The target is a mechanosensitive ion channel from a Methanosarcinales archaeon, possibly just one domain of it: MGAVALAVKDALGDAVAGISLLVDRHFNIGEEIETMKYKGEIIDVTLRKTRLKIDDGTIVVLPNGKIDSSGWVLHEKDTDTDT

The starting binder is an antibody Fv: VH: QVQLPESGPRLVKPSETLSLTCSVSGESISDGFYFWTWIRQHPGKGLEWIGNIDASESTFYSPSLKTRLTISIDTSKNQFYLRLNSATAADTAVYYCARMDFDYDDRYGPYSAMDVWGQGTTVTVSS VL: DIVMTQSPLSLPVTPGEPASISCRSSQSVLFTPNNTDLDWYLQKPGQSPQLLIYLVSGRFSGVPDRFSGSGSGTYFTLKISRVEAEDVGVYYCMQDRERPYTFGQGTKVEIK

Predicted starting complex, target first:
């Protein structure tokens, strides 16, 4: 009973953090951020997880609760001017 | 209370592989998000960061060791590992495992730091 | 690689007196405009290192308030306002802004 309750509590915490991140106008797919010593482009944000693509093409999966509680930095990305 | 005892052979012959285990107790290695880190300290000298791994098996390695270095994790055993191939006398050191946590301070902002350390294990590379 | 340079490397102190250790980075360790990835660790004799200070000035849980950190740019200072016998050991600054993460050479603090 306690282990199941803890699992639901953690999932709700990640989901609440995900909602908070999604309403932030600067936390979007395509933005380059740095968090938890990973620097990369946000390629997916689900309710509980965020996926970053880092320099070598690796995709790092980070819990939304930890991103929200530990903080993140928005980096200015290069302007695409090929049009 | 989280503890990180290191274990493995204390004597390694030159050209052989240095292999160490860090056993995590007091928490599940798959809970939260941490960098599970290896640090070493050469005799009479300072600390050197070797590398780290997280629960998703993403790794960062010191460039000076990268070609010989493998860090791995086994969440079912609650352990992470160091393998350093082609050992030389220059690899003689005390090896520590450490947990790098990621947190936020209301005054100073986001940070990371190694908040839990193992007791260290001495490895000698000698004939 | 960011080189961390500590001074002095050996610091004999008299109990009750202040002590000061400097750390210089070869390049900026700034994370955001308002924080800097510079930490201090203490290794007491026969022990593993332990975290003292994070983000230049943040005291880790359980660290006495006689320890204080300051600095900016590439120059940082750890101060002990009143050295006690339990404060002996080797102090390391560390940057974790840029891999490889690097430590200073260490400053050995010992009682005269």
């Amino acid at each position: 009973m306690g282990a199941v309750a803890l699992a639901v509590k953690d999932a709700l915490g990640d989901a609440v953090a995900g909602i908070s991140l999604l309403v932030d106008r600067h936390f979007n797919i395509g933005e380059e951020i740095e968090t938890m010593k990973y620097k990369g482009e946000i390629i997916d944000v689900t309710l509980r997880k965020t996926r970053l693509k880092i320099d070598d093409g690796t995709i790092v999966v980070l819990p939304n609760g930890k991103i929200d509680s530990s903080g993140w930095v928005l980096h200015e990305k290069d302007t695409d001017t090929d049009t | 209370q989280v503890q990180l005892p290191e274990s493995g052979p204390r004597l390694v012959k030159p050209s052989e592989t240095l292999s160490l285990t860090c056993s995590v107790s007091g928490e599940s290695i798959s809970d939260g998000f941490y960098f599970w880190t290896w640090i070493r300290q050469h005799p009479g000298k300072g600390l050197e960061w070797i590398g780290n791994i997280d629960a998703s098996e993403s790794t960062f390695y010191s460039p000076s060791l990268k070609t010989r270095l493998t860090i791995s994790i086994d969440t079912s055993k609650n352990q992470f590992y160091l393998r350093l191939n082609s050992a030389t006398a220059a690899d003689t050191a005390v090896y520590y495992c450490a947990r790098m946590d990621f947190d936020y301070d209301d005054r100073y902002g986001p940070y990371s730091a190694m908040d839990v350390w193992g007791q260290g294990t001495t490895v000698t590379v000698s004939s | 690689d960011i080189v961390m340079t500590q001074s002095p490397l050996s610091l004999p102190v008299t109990p009750g007196e202040p002590a000061s250790i400097s750390c210089r980075s070869s390049q900026s360790v700034l994370f955001t405009p308002n924080n800097t990835d510079l930490d201090w660790y203490l290794q007491k004799p026969g022990q593993s290192p332990q975290l003292l200070i994070y983000l230049v000035s943040g005291r880790f849980s359980g660290v006495p308030d006689r320890f204080s950190g300051s600095g900016s740019g590439t120059y940082f200072t750890l101060k002990i306002s009143r050295v006690e016998a339990e404060d002996v050991g080797v102090y390391y600054c560390m940057q974790d802004r840029e891999r490889p993460y690097t430590f200073g050479q260490g400053t050995k603090v010992e009682i005269k």

Numbering runs sequentially along each chain. Binder residues carry a VH or VL prefix, and all others belong to the target.

The site centres on target Met36 and Lys37, in a loop, and Tyr38, on the adjoining strand. VH Phe33, Phe35, Phe60 and Phe102 pack around this stretch, while VL Asp37 and Asp96 form salt bridges with Lys37. Two more salt bridges join VL Arg97 to Glu34 and VH Asp101 to the helical Lys66.

All structures and outcomes here are computed predictions, with no assay behind them. Each mutant is built from, and compared with, the best design so far, called the parent.

## VH Asp101Thr

The predicted binding outcome for VH Asp101Thr is a loss against the parent. This CDR-H3 aspartate pairs with Lys66, which neutral threonine cannot do. Losing the charge pair may be the cause, although the mutant cannot be placed confidently enough to check. The aspartate stays.

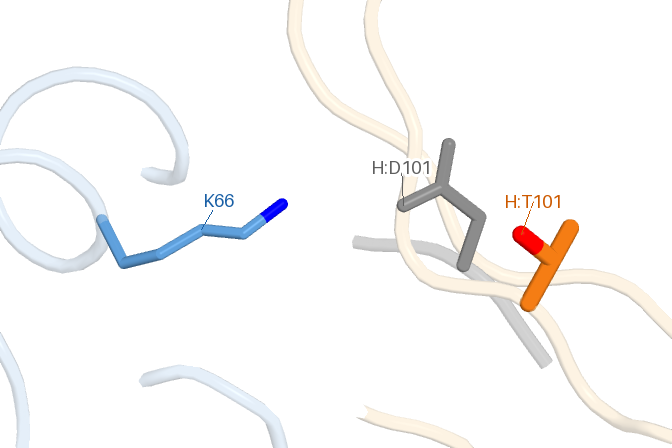
VH Asp101Thr beside target Lys66, with the old side chain in gray, the new one in orange and the target in blue. In every panel, a dashed line is a polar contact in that particular model; the description keeps to bonds found in a majority of the models.

## VH Asp103Tyr and VL Arg97Lys

With VH Asp103Tyr and VL Arg97Lys, the modelled interaction gains strength over the parent. VH residue 103, in CDR-H3, only grazes Ser70 before and after, while VL Lys97, in CDR-L3, gives up the arginine's salt bridge to Glu34. These contacts do not explain the gain, and neither mutation can be credited alone. Both are carried forward.

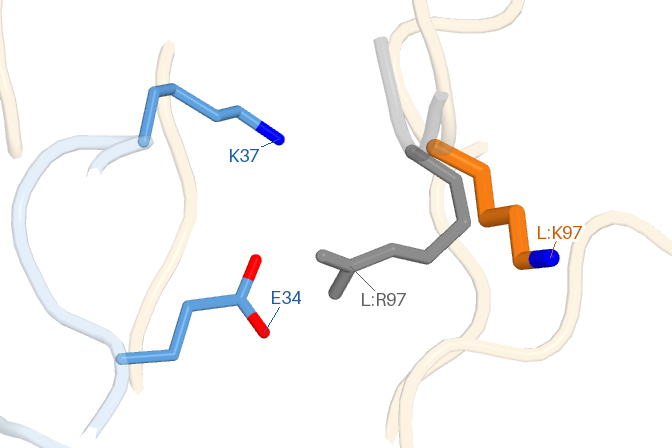
VL Arg97Lys with target Glu34 and Lys37.

## VH Asp54Tyr and Tyr104Gly

VH Asp54Tyr with Tyr104Gly sharply reduces predicted engagement, and the complex has no reliable arrangement. In the parent, VH Asp54 of CDR-H2 hydrogen-bonds to Tyr38 and rests against it, while VH Tyr104 lies on Ser70 and Gly71. A bulky ring might crowd Tyr38, or glycine might loosen CDR-H3. The pair is dropped.

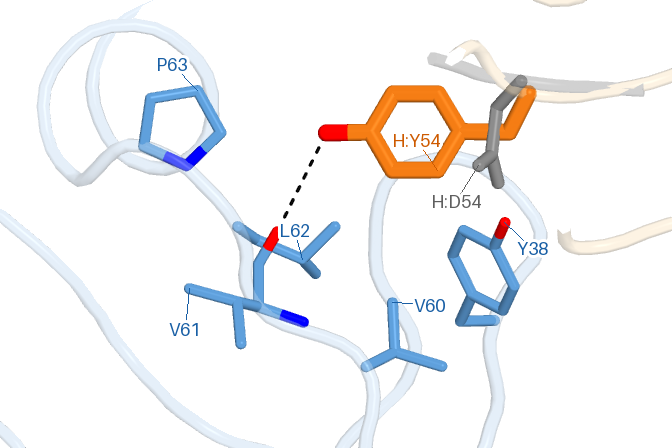
VH Asp54Tyr with target Tyr38 and the stretch from Val60 to Pro63.

## VH Phe35Met and Tyr103Asn

Predicted affinity for VH Phe35Met with Tyr103Asn goes down steeply, leaving no trustworthy model of the complex. VH Phe35, in CDR-H1, lays a flat ring against Lys37 and Tyr38, which flexible methionine may imitate poorly. VH Tyr103 makes little contact here, but it shares the suspicion because both rings go at once.

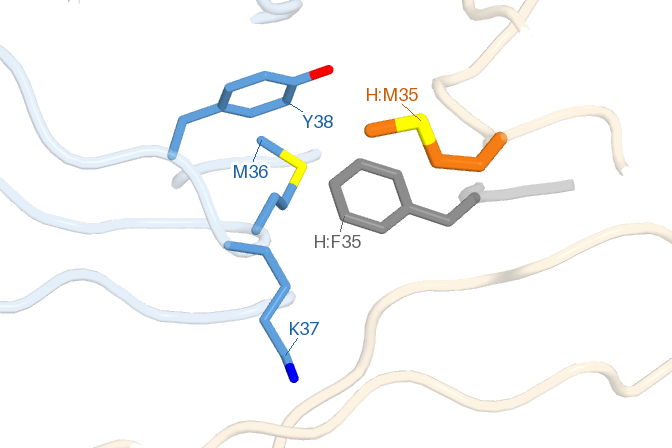
VH Phe35Met with target Met36, Lys37 and Tyr38.

## VH Phe33Met

Following VH Phe33Met, the binder is expected to bind much more weakly, and its position becomes uncertain. The CDR-H1 phenylalanine spans Met36, Tyr38, Leu62 and Pro63. Methionine is also hydrophobic, so this single mutation suggests that the patch needs the breadth and rigidity of a ring.

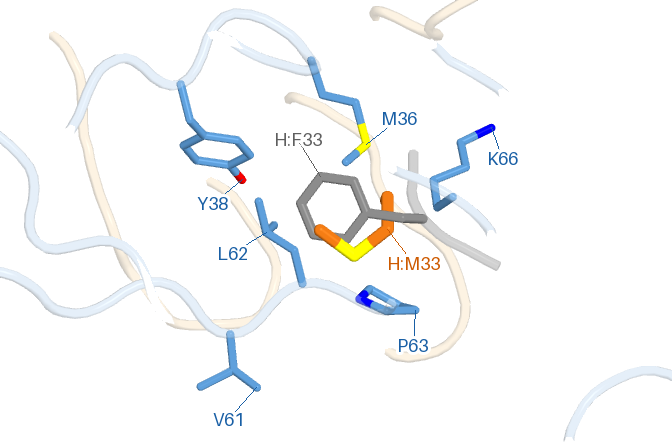
VH Phe33Met with target Met36, Tyr38, Leu62, Pro63 and Lys66.

## VH Phe102Leu and VL Lys97Arg

Relative to the parent, VH Phe102Leu with VL Lys97Arg strengthens the predicted association. VH Leu102, in CDR-H3, touches Lys37 and Tyr38, where phenylalanine touched Met36 and Lys37. VL Arg97 restores the salt bridge to Glu34.

The binder also shifts. VH Phe33 trades Tyr38 for Lys66, VH Phe60 reaches Ile54, and VH Thr59 makes a backbone hydrogen bond with Asp56. VH Ser58 leaves Tyr38, and VH Asp101 loses Lys66, so that salt bridge appears dispensable in this arrangement. The smaller leucine may let the loop settle differently, but the credit cannot be divided. Both mutations enter the parent.

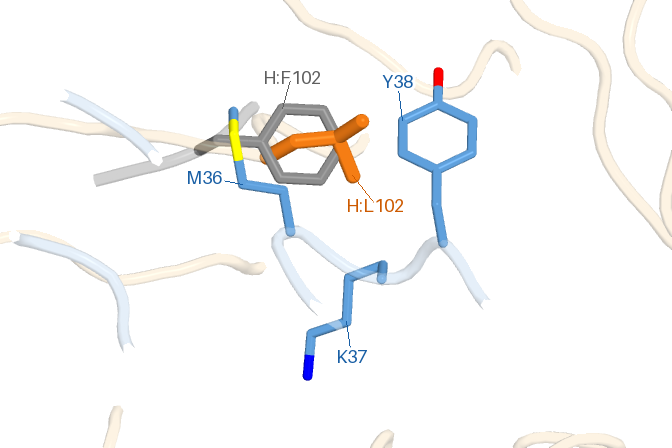
VH Phe102Leu with target Met36, Lys37 and Tyr38, the old binder superimposed on the new pose.

## VH Phe35Asn and Tyr103Pro

For VH Phe35Asn with Tyr103Pro, the computed outcome is a large loss, with no dependable binding geometry. In the current parent, VH Tyr103 packs against Met36 and Lys66 and hydrogen-bonds to Ser69. Proline lacks that reach and constrains the backbone, while small, polar asparagine is an unlikely substitute for the ring over Lys37 and Tyr38. Either could be responsible.

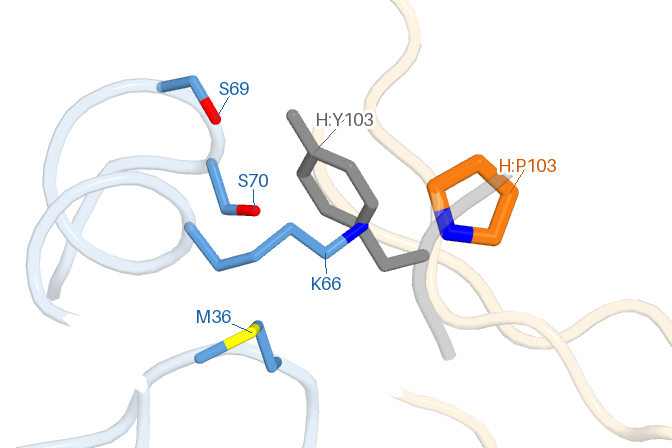
VH Tyr103Pro with target Met36, Lys66, Ser69 and Ser70.

## VL Phe31Leu

The modelled interaction of VL Phe31Leu loses strength against the parent. This CDR-L1 ring covers Glu34, Gly71, Trp72 and Val73, whereas leucine reaches only Val73. Across the interface, VH Thr59 loses Asp56 and VH Phe60 loses Ile54. Leucine seems too small to cover this surface, and phenylalanine is retained.

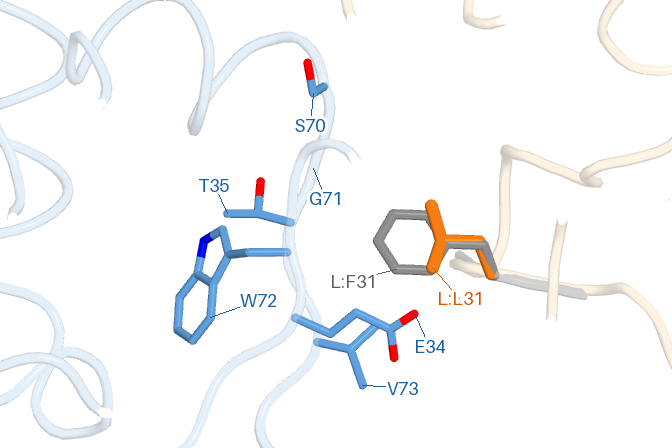
VL Phe31Leu with target Glu34, Gly71, Trp72 and Val73.

## VH Ser58Tyr and VL Phe31Asn

Predicted engagement falls far below the parent's with VH Ser58Tyr and VL Phe31Asn, and the docking is unresolved. VH Ser58, in CDR-H2, sits against Thr58, where tyrosine may not fit. Asparagine removes the VL ring that leucine already failed to replace. Their separate costs are unknown.

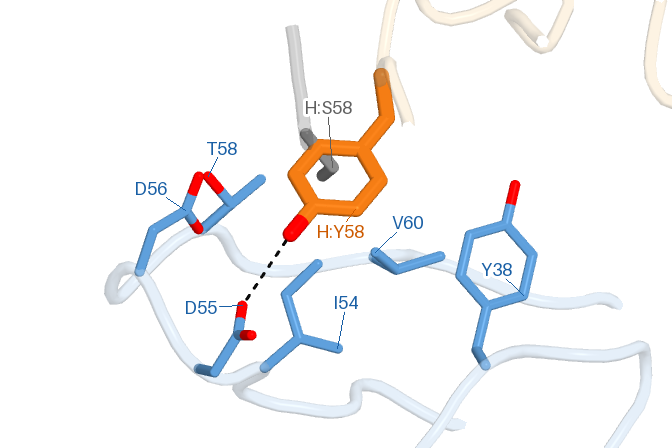
VH Ser58Tyr with target Tyr38, Ile54, Asp56 and Thr58.

## VH Tyr103Asp and VL Val29Leu

With VH Tyr103Asp and VL Val29Leu, predicted affinity goes down. The aspartate forms a salt bridge with Lys66 but gives up tyrosine's packing and its hydrogen bond to Ser69. Nearby, VH Leu102 moves from Tyr38 to Met36, and VH Phe33 leaves Leu62. The charge pair probably repays too little, though VL residue 29, without a stable contact in either form, could act indirectly.

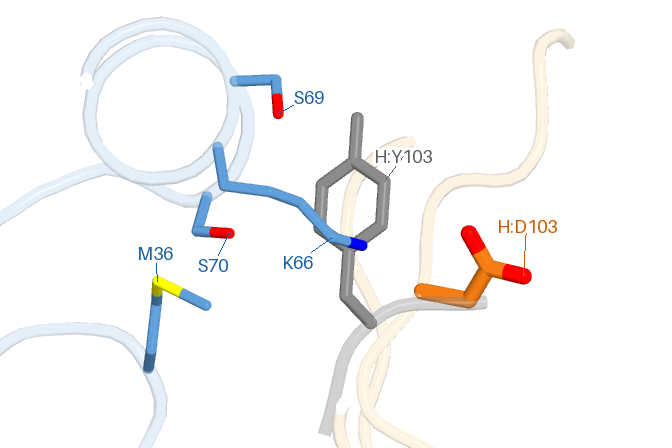
VH Tyr103Asp with target Met36, Lys66, Ser69 and Ser70.

## VH Arg107Asp

After VH Arg107Asp, the binder is expected to bind about as strongly as before. Neither side chain at this CDR-H3 position holds a contact with the target, which probably explains why reversing the charge matters so little. The parent keeps its arginine.

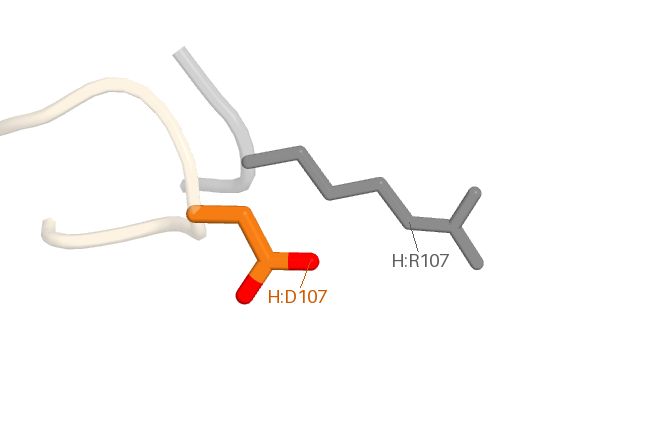
VH Arg107Asp, with no target residue close enough to draw.

## VH Phe35Tyr and Met100Ala

Together, VH Phe35Tyr and Met100Ala greatly weaken the predicted association. The tyrosine stays on Tyr38 and hydrogen-bonds to the Met36 backbone, but no longer packs against Lys37. Alanine loses the contact that VH Met100, in CDR-H3, made with the same lysine. The binder shifts, and VH Leu102 also leaves Lys37 for Met36. Stripping the packing from Lys37 plausibly outweighs the new hydrogen bond.

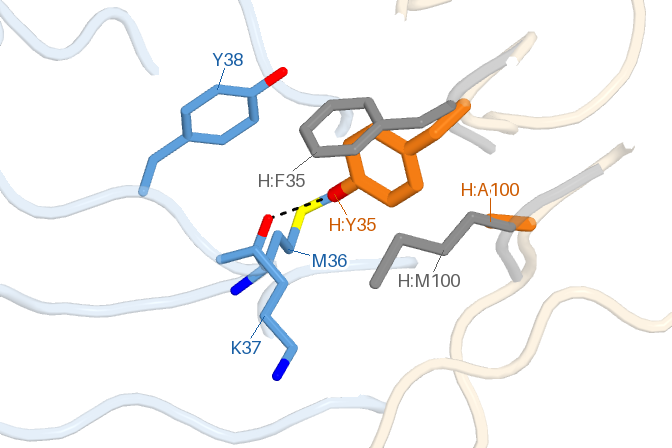
VH Phe35Tyr and Met100Ala with target Met36, Lys37 and Tyr38, the old binder superimposed on the new pose.

## VH Tyr104Leu

VH Tyr104Leu gives a gain in predicted binding over the parent. By now this CDR-H3 tyrosine has no lasting target contact, and leucine makes none either. Elsewhere, VH Phe60 loses Ile54 and VH Met100 loses Lys37. The contacts offer no explanation, although an effect on loop shape is possible. The leucine is carried forward.

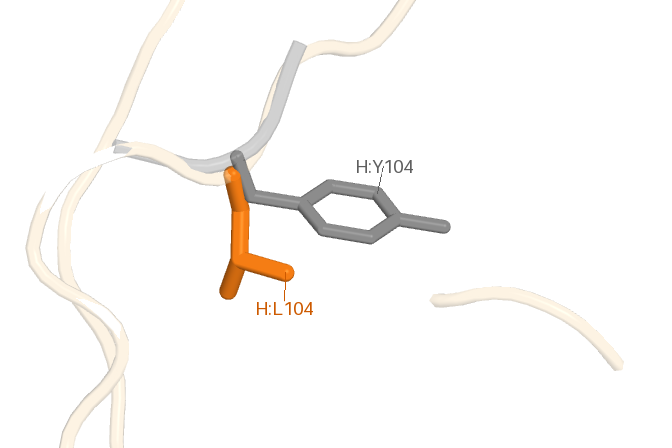
VH Tyr104Leu, with no target residue near enough to be shown.

## VH Phe33Glu and VL Tyr101Phe

The interaction modelled for VH Phe33Glu with VL Tyr101Phe is weaker than the parent's. Glutamate keeps Met36 and Pro63 and forms a salt bridge with Lys66, but loses Leu62. VL residue 101, in CDR-L3, loses a glancing contact with Lys37. As with methionine, the missing VH ring is the likely cost, though here it is not isolated.

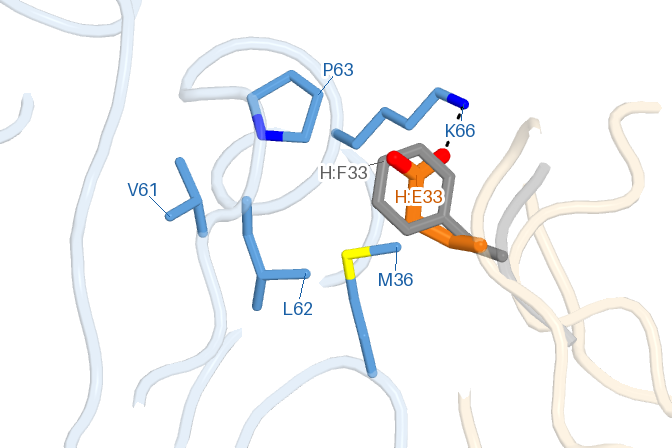
VH Phe33Glu with target Met36, Leu62, Pro63 and Lys66.

## VH Tyr103Phe

VH Tyr103Phe reduces predicted engagement relative to the parent. Only a hydroxyl is removed: the ring still lies against Met36 and Lys66, but the hydrogen bond to Ser69 is gone. VH Ser112 gains a hydrogen bond to Lys37, while VH Ser58 loses one to Thr58, VH Phe33 leaves Leu62 and VH Leu102 leaves Tyr38. The hydroxyl appears to help seat the wider interface, and it stays.

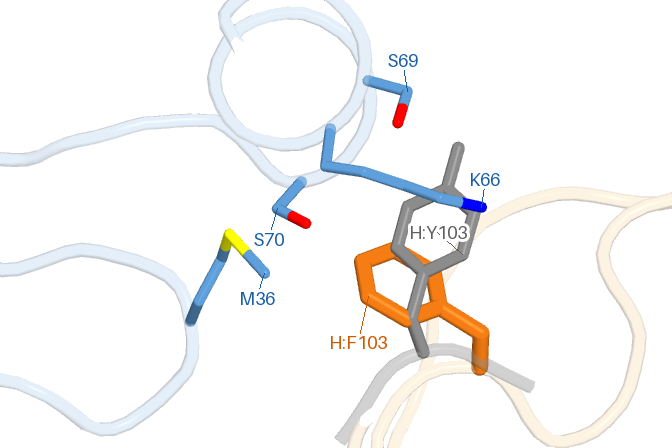
VH Tyr103Phe with target Met36, Lys66, Ser69 and Ser70.

## VH Phe35Tyr and Pro110Ser

Computed affinity for VH Phe35Tyr with Pro110Ser goes down. Both keep their packing and add a hydrogen bond, the tyrosine to the Lys37 backbone and the CDR-H3 serine to Ser69. VL Asp96 gains packing on Lys37, while VH Phe60 loses Tyr38. The contacts give no clear reason for the decline, though burying a hydroxyl or losing proline's rigidity could cost more than the new bonds return.

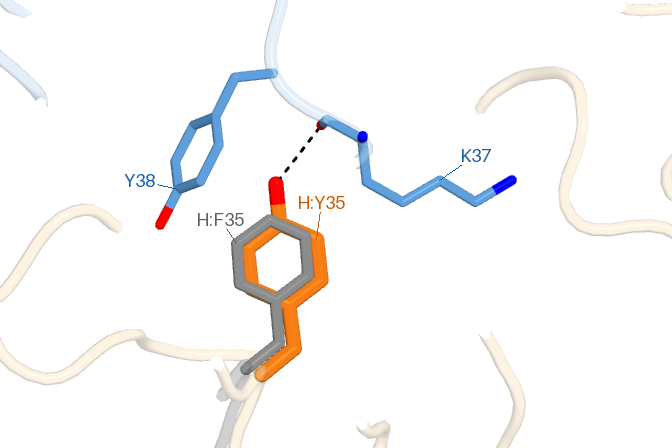
VH Phe35Tyr with target Lys37 and Tyr38.

## VL Arg99Glu

Following VL Arg99Glu, the binder is predicted to bind far more weakly. The CDR-L3 arginine hydrogen-bonds to the Lys37 backbone, whereas glutamate finds no stable partner, and a new contact between VL Thr32 and Gly71 does not compensate. An acid near a lysine may look attractive, but glutamate cannot donate a hydrogen bond to a backbone carbonyl, and it may also repel VL Asp96.

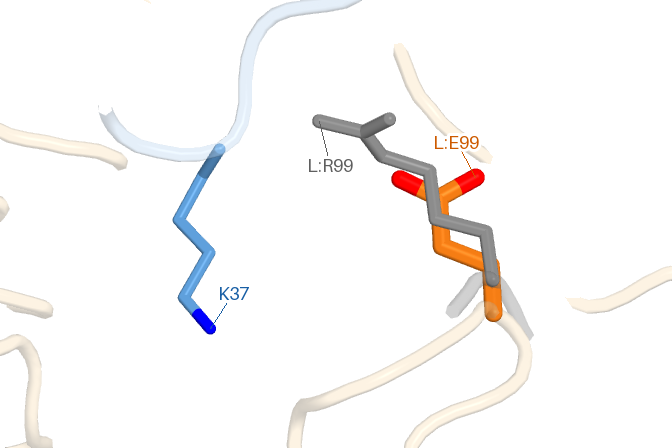
VL Arg99Glu with target Lys37.

## The final design and what the target wants

The best design carries VH Phe102Leu, Asp103Tyr and Tyr104Leu, with VL residue 97 back to arginine. Its interface is modelled with confidence, and its predicted binding is far better than that of the starting Fv.

Its sequence is: VH: QVQLPESGPRLVKPSETLSLTCSVSGESISDGFYFWTWIRQHPGKGLEWIGNIDASESTFYSPSLKTRLTISIDTSKNQFYLRLNSATAADTAVYYCARMDLYLDDRYGPYSAMDVWGQGTTVTVSS VL: DIVMTQSPLSLPVTPGEPASISCRSSQSVLFTPNNTDLDWYLQKPGQSPQLLIYLVSGRFSGVPDRFSGSGSGTYFTLKISRVEAEDVGVYYCMQDRERPYTFGQGTKVEIK

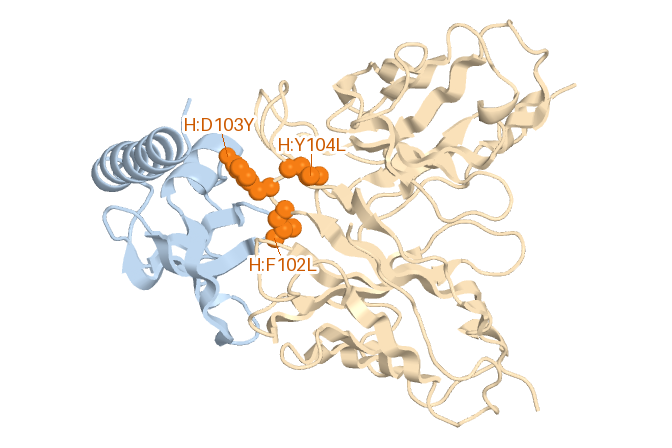
The whole final complex, with the target in pale blue, the binder in pale orange and the side chains that differ from the start as orange spheres.

The predictions favor a binder that encloses Lys37 and Tyr38. VH Phe35 and Leu102 pack against both, VL Asp37 and Asp96 meet the lysine's charge, and VL Arg99 bonds to its backbone. VH Asp54 and Phe60 also engage Tyr38, and VL Arg97 pairs with Glu34. Several of these are never mutated alone, so their individual worth is inferred from the structure.

Around this core, the predictions favor three aromatic side chains, each supported by a single mutation. VH Phe33 covers Met36, Leu62, Pro63 and Lys66, and VL Phe31 covers Glu34 and Gly71 to Val73. VH Tyr103 sets its ring on Met36 and Lys66 and its hydroxyl on Ser69. Leucine is also preferred to tyrosine at VH 104, for reasons the contacts do not reveal.

The changes to avoid, on these predictions, are replacing those rings with aliphatic or small polar side chains, trading them for salt bridges to Lys66, and putting an acid at VL 99. Every mutant that alters VH Phe35 also fares worse, though always alongside a second mutation. On this surface, an added hydrogen bond or charge pair is no assurance of better predicted binding, especially when packing is lost to make it.